Predicted effects of substitutions in a nanobody against a Reelin domain-containing protein

The target was a Reelin domain-containing protein from the ciliate Stentor coeruleus; the sequence used may be one domain of it.

Target sequence: MLAYLVFLLYQANSSATIENRINLAIGSNCGSSATYQVTSFIVSPWPISPGEVGEIIMTGTFHDTVHVDEIFILTTYNSESTSVNTIEVQQTFNAGTTKEFQFRNQFSNKQGSYLSKVELVTSTPISCWQFAYTLDD

The site lies mostly on β-strands, with residues D69, E70, F72, L74, T82, S83, V84, N85, T86, E119 and V121, and continues into loops through T122, S123 and P125. It mixes acidic side chains (D69, E70, E119) with a hydrophobic group (F72, L74, V84, V121) and small polar residues. The binder was a nanobody, numbered sequentially along its chain.

Starting binder sequence: EVQLQASGGGLVQAGGSLRLSCAASRSIFKYFDMGWYRQAPGKQRELVASISTWGSTNYPDSVKGRFAISRDNAENTVYLQMNSLKPEDTAVYYCNTSRRGGESFWGQGTQVTVSS

The structures and outcomes described here are all predictions from a structural model; they are plausible but have not been verified by experiment.

In the starting model, binder E1 lay against target S83 and made a backbone hydrogen bond to N85, while V2 paired backbone to backbone with V84. In CDR1, R26 hydrogen-bonded to T86, K30 formed a salt bridge with D69, Y31 hydrogen-bonded to D69 and lay against F72, V121 and S123, and F32 covered F72 and L74. In CDR3, R99 formed a salt bridge with E119, F105 rested on V84, and E103 contacted L74, T82 and K117, pairing with the K117 charge but sitting close to the like charge of E119. Each trial below was compared with the running best, which at first was this design.

Trial 1 combined I28S in CDR1 with S104N in CDR3. I28 had no lasting contact with the target, and S104 only grazed T82. Predicted affinity was far lower, and the starting design remained the running best. The model gave no reliable placement for the variant, so its contacts could not be read, and the modest contacts of the old residues do not explain so large a drop.

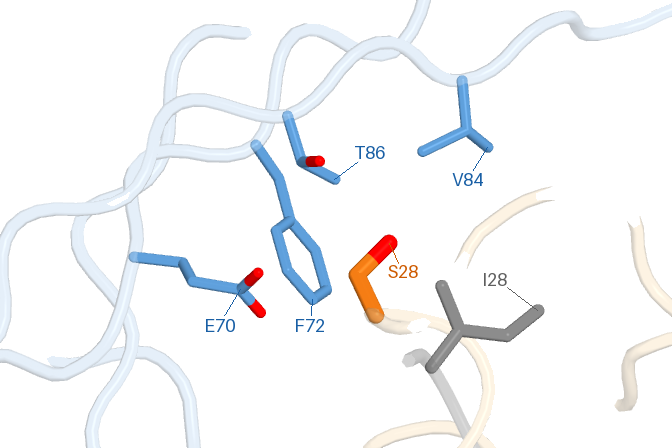
Close-up of I28S with target residues E70, F72, V84 and T86; the old side chain is gray, the new one orange and the target blue. Dashes in these pictures mark polar contacts in a single prediction; the description keeps to bonds found in a majority of the models.

Trial 2 combined K30L with R99V. In the running best, K30 formed a salt bridge with target D69 and R99 formed one with target E119. The pair gave lower predicted affinity and was not kept. The variant's pose was too uncertain to show new contacts. A likely reason is that both substitutions replaced a positive charge facing an acidic residue with a neutral side chain.

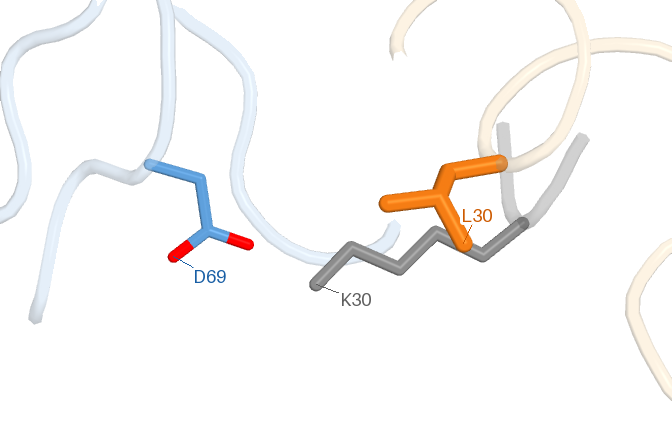
Close-up of K30L, the variant laid onto the earlier design's pose, with target residue D69.

Trial 3 combined S104I with F105L, neighbors in CDR3. S104 touched target T82 only lightly, while F105 rested on V84. Predicted affinity was higher, and the design carrying both substitutions became the running best. I104 still made only light contact with T82, and L105 lightly touched T82, S83 and V84. The gain may reflect a better fit of aliphatic side chains here, though the pair does not show which substitution mattered.

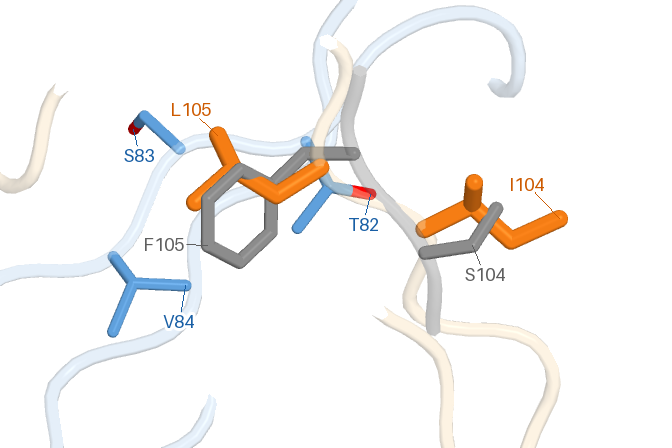
Close-up of F105L and S104I with target residues T82, S83 and V84.

Trial 4 combined E103D with I104S, the latter restoring the original serine. E103 contacted target L74 and T82 and formed a salt bridge with K117; I104 brushed T82. The result was lower predicted affinity, so E103 and I104 stayed in the running best. D103 kept L74 and the K117 salt bridge but lost T82 and sat near the like charge of E119, while S104 still only brushed T82. Aspartate's shorter side chain may account for the lost contact, but the two effects cannot be separated.

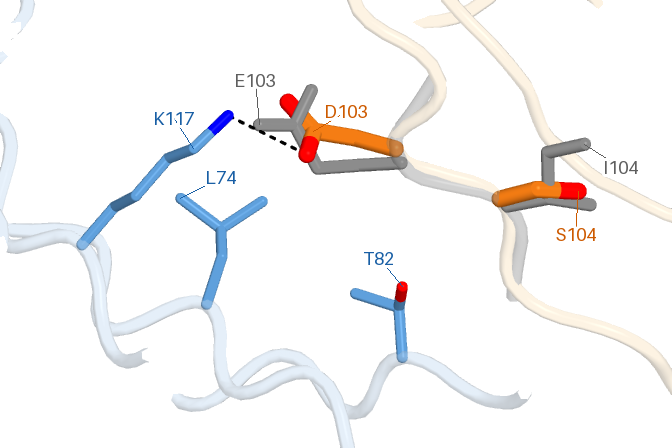
Close-up of E103D and I104S with target residues L74, T82 and K117.

Trial 5 combined S27G in CDR1 with E103S in CDR3. S27 had no lasting target contact, whereas E103 held L74, T82 and the salt bridge with K117. Despite the loss of that salt bridge, predicted affinity was higher, and both substitutions entered the running best. Neither G27 nor S103 contacted the target steadily, but I104 now lay against L74 and T82, and L105 against S83. The smaller, uncharged S103 may have let its neighbors settle closer, although any share due to S27G remains unknown.

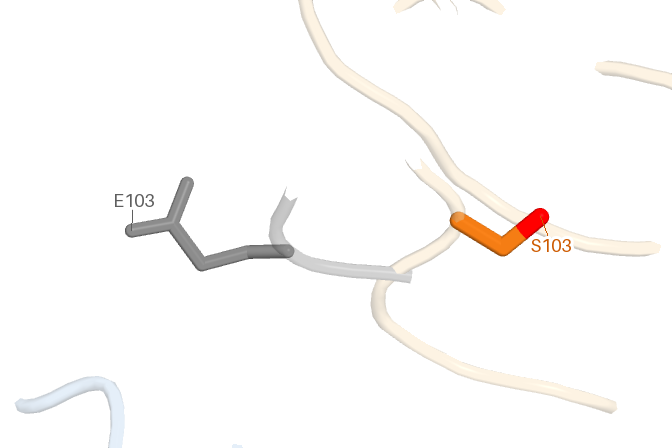
Close-up of E103S, the old binder laid onto the new pose, with no target residue close enough to be drawn.

Trial 6 tested L105F alone, returning the original phenylalanine to a position where L105 lay against target S83 and V84. Predicted affinity was lower, and leucine was retained. F105 kept V84 but not S83, and I104 lost its contacts with L74 and T82, while Y31 gained one with T122. The bulkier aromatic ring probably disturbed the packing of this short CDR3 stretch.

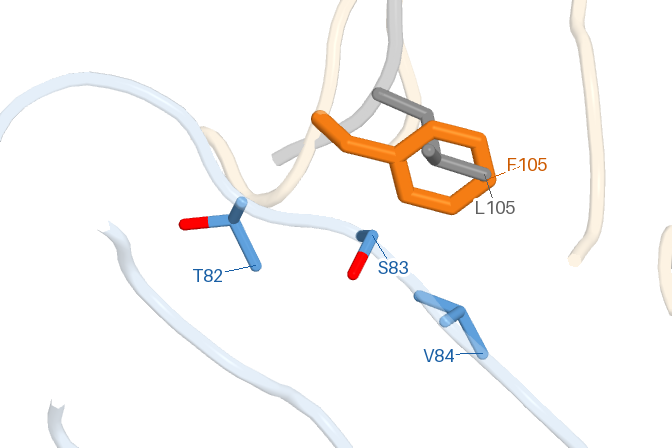
Close-up of L105F with target residues T82, S83 and V84.

Trial 7 combined Y31F with L105F. Y31 hydrogen-bonded to target D69 and lay against F72, V121 and S123; L105 covered S83 and V84. The pair fell far below the running best in predicted affinity and was dropped. F31 still lay against D69, E70, F72, V121 and T122, but without a hydrogen bond, and F105 again kept only V84 while I104 lost L74 and T82. Loss of the tyrosine hydroxyl, and with it the polar contact to D69, may have added to the cost already seen for L105F alone.

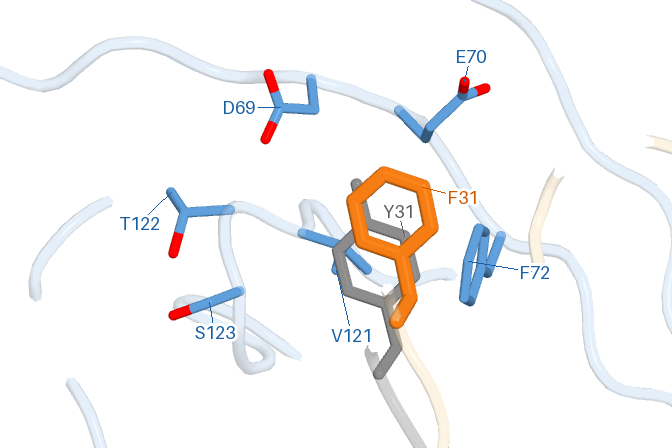
Close-up of Y31F with target residues D69, E70, F72, V121, T122 and S123.

Trial 8 combined K30R with Y31S. K30 held its salt bridge with target D69, and Y31 made the D69 hydrogen bond and the contacts with F72, V121 and S123. Predicted affinity was lower, leaving the running best unchanged. R30 preserved the salt bridge, but S31 reached only F72, which I28 now also touched. The small serine side chain is the likelier source of the loss, since the charge at position 30 was conserved.

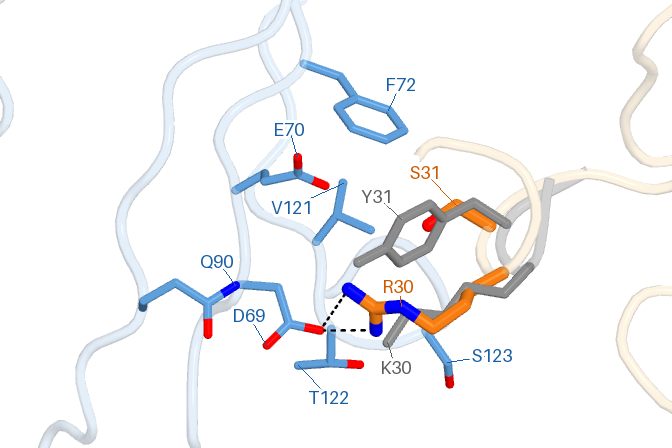
Close-up of Y31S and K30R with target residues D69, E70, F72, Q90, V121, T122 and S123.

Trial 9 combined R26T with R99V. R26 made slight contact with target T86, and R99 formed the salt bridge with E119. Predicted affinity was far lower, and both arginines were kept. No dependable pose emerged from which to read the new contacts. Valine cannot supply the positive charge that faced E119, which may explain part of the loss.

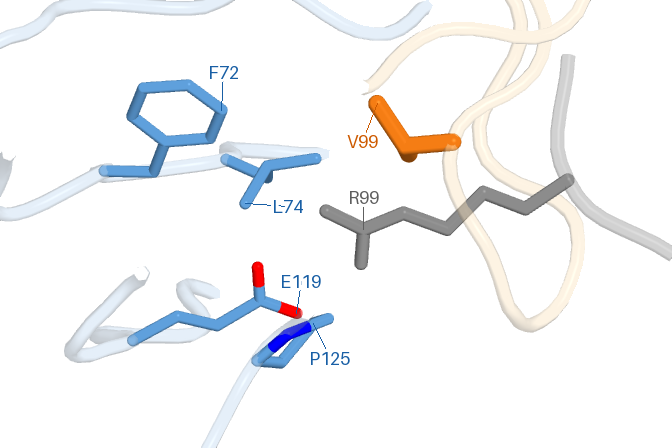
Close-up of R99V, the variant laid onto the earlier design's pose, with target residues F72, L74, E119 and P125.

Trial 10 combined R26S with R99M, at the same two positions and with the same original contacts: T86 lightly for R26, E119 by salt bridge for R99. Again the predicted affinity dropped by a large margin, and the running best stood. The binding pose was not settled enough to describe. Methionine is long and flexible but uncharged, so length alone probably does not replace arginine at position 99.

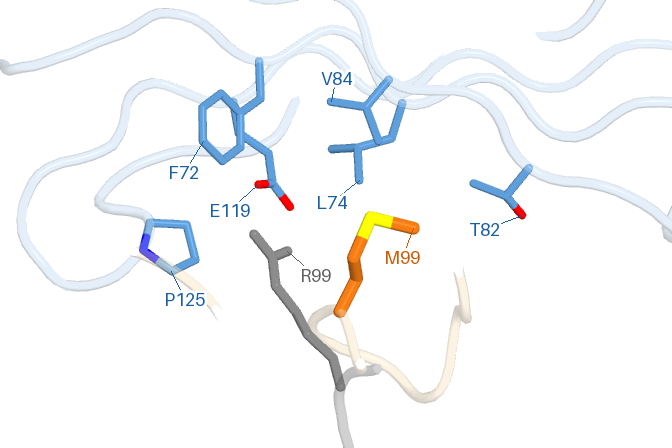
Close-up of R99M with target residues F72, L74, T82, V84, E119 and P125.

Trial 11 combined K30S with R99A, affecting the salt bridges to target D69 and E119 respectively. This variant had far lower predicted affinity and was set aside. The model was unsure of its placement, so no contacts could be assigned. The simultaneous loss of two positive charges opposite acidic residues is a plausible cause.

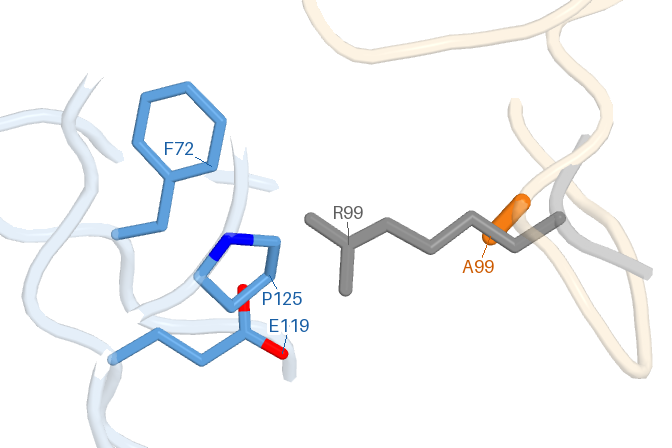
Close-up of R99A, the variant laid onto the earlier design's pose, with target residues F72, E119 and P125.

Trial 12 tested R100E alone, a full charge reversal in CDR3 at a residue without a lasting target contact. Predicted affinity was essentially unchanged, and R100 stayed in the running best. E100 made no steady contact either, which fits a side chain that takes little part in the interface.

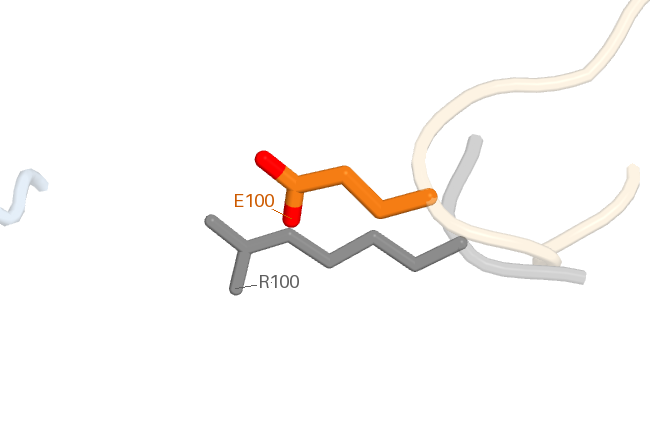
Close-up of R100E, with no target residue close enough to be drawn.

Trial 13 combined F32I with L105F. F32 lay against target F72, and L105 against S83 and V84. Predicted affinity was far lower, and neither substitution was adopted. The variant's contacts could not be modelled with confidence. Isoleucine lacks the aromatic ring that faced F72, which may have compounded the loss seen with L105F alone.

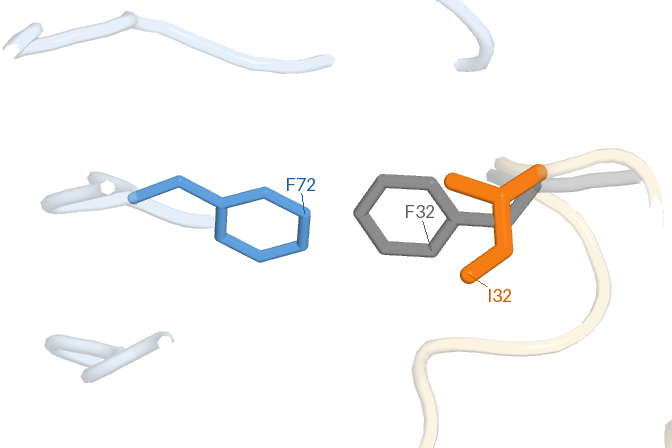
Close-up of F32I, the variant laid onto the earlier design's pose, with target residue F72.

Trial 14 combined I28F with K30Q. I28 lightly touched target F72 and T86, while K30 formed the salt bridge with D69. The outcome was a large fall in predicted affinity, and the running best was unaltered. Its pose was too poorly defined to interpret. Glutamine is polar but uncharged, so it could not keep the salt bridge; the effect of I28F cannot be judged separately.

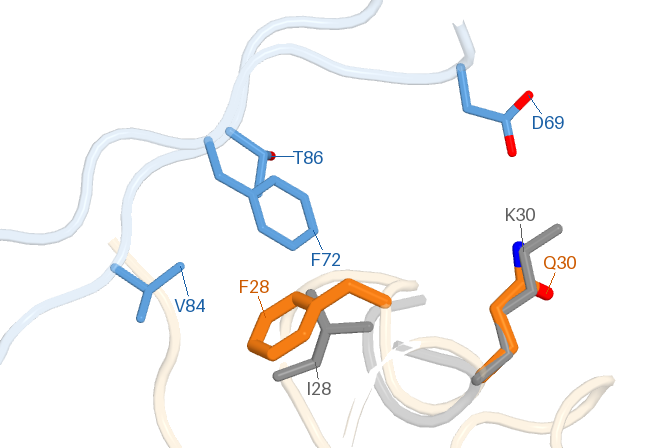
Close-up of I28F and K30Q, the variant laid onto the earlier design's pose, with target residues D69, F72, V84 and T86.

Trial 15 combined I28P with L105A. I28 touched F72 and T86 lightly, and L105 lay against S83 and V84. Predicted affinity was far lower, so I28 and L105 remained. Once more the model offered no trustworthy contacts. Alanine's much smaller side chain may have given up hydrophobic contact at position 105, but proline could equally have contributed.

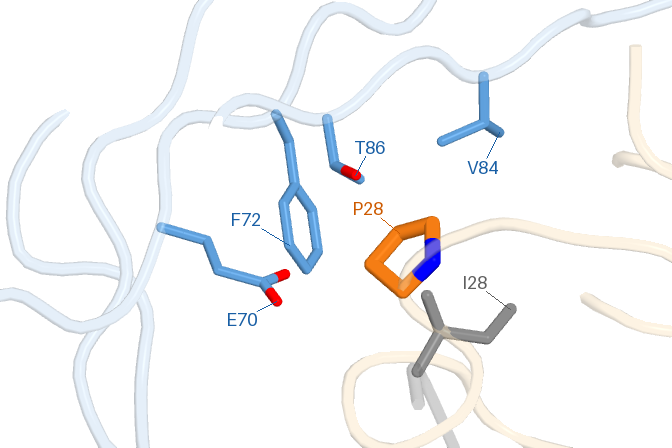
Close-up of I28P with target residues E70, F72, V84 and T86.

Trial 16 tested F29I alone, at a CDR1 residue with no lasting target contact. Predicted affinity was higher, and I29 joined the running best. I29 did not touch the target steadily either, but neighboring I28 now lay against F72, while L105 lost its contact with S83. The effect is probably indirect, with the change of side-chain shape altering how CDR1 sits.

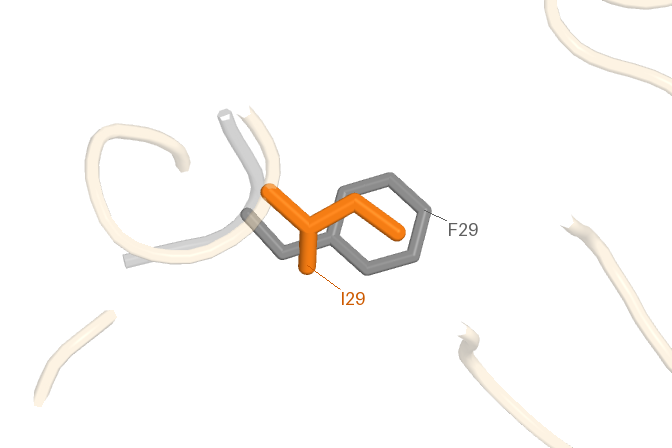
Close-up of F29I, with no target residue close enough to be drawn.

Trial 17 tested Y31R alone. Y31 hydrogen-bonded to target D69 and lay against D69, E70, F72, V121 and S123. Predicted affinity was far lower, and tyrosine was kept. This happened even though R31 formed salt bridges with D69 and E70, hydrogen-bonded to the backbone of T122 and still touched F72 and V121. The added contacts do not explain the drop; perhaps they did not make up for the lost aromatic ring.

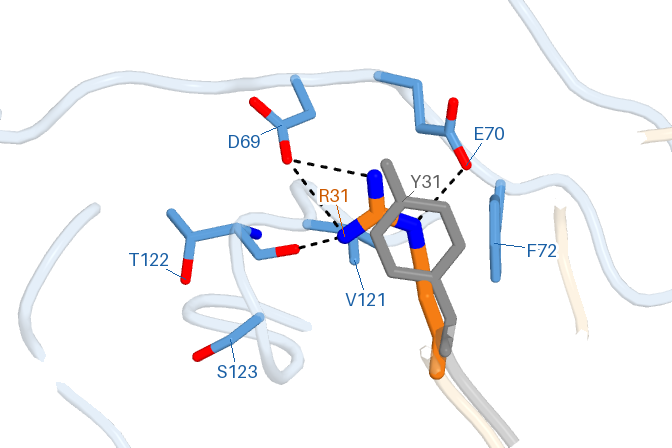
Close-up of Y31R with target residues D69, E70, F72, V121, T122 and S123.

The best design overall was therefore the one reached in trial 16, carrying S27G, F29I, E103S, S104I and F105L.

Final binder sequence: EVQLQASGGGLVQAGGSLRLSCAASRGIIKYFDMGWYRQAPGKQRELVASISTWGSTNYPDSVKGRFAISRDNAENTVYLQMNSLKPEDTAVYYCNTSRRGGSILWGQGTQVTVSS

Its predicted affinity was far higher than that of the starting design, and its modelled interface was moderately confident.

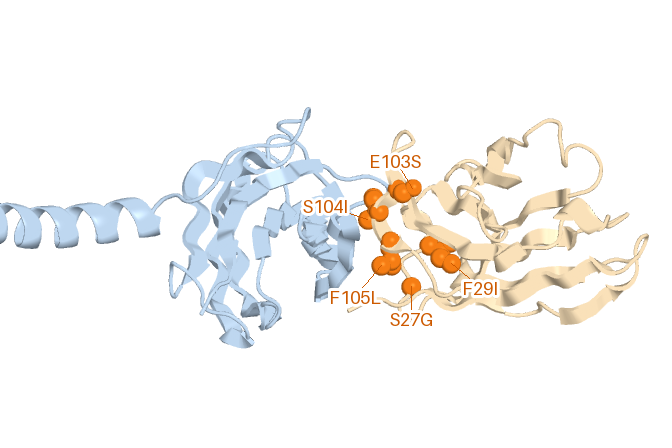
The whole final complex, with the target pale blue, the binder pale orange and the side chains that differ from the start shown as orange spheres.

Taken together, the predictions favor a binder that matches the target's acidic residues with positive charge and its hydrophobic patch with well-fitted side chains. At position 99, arginine facing E119 is favored: valine, methionine and alanine all accompanied losses, though always alongside another substitution. At position 30, a positive charge facing D69 is favored, with the same caution. Tyrosine is favored at position 31, where it combines an aromatic ring with a hydrogen bond to D69; arginine alone was much worse, so extra positive charge there is best avoided. F32 against F72 and R26 near T86 also look worth keeping, but were tested only in pairs.

In CDR3, leucine is favored over phenylalanine at position 105, a preference supported by a single substitution. Isoleucine at 104, against L74 and T82, and a small neutral serine at 103 accompanied gains, but each arrived with a partner. In CDR1, isoleucine at 29 helped on its own without touching the target, and I28 appears best left hydrophobic, though neither phenylalanine nor proline served in the pairs tried. E1 and V2 contribute modelled contacts along S83, V84 and N85 but were never varied. The predictions advise against giving up the charges at 30 and 99, or judging a substitution only by the number of contacts it adds.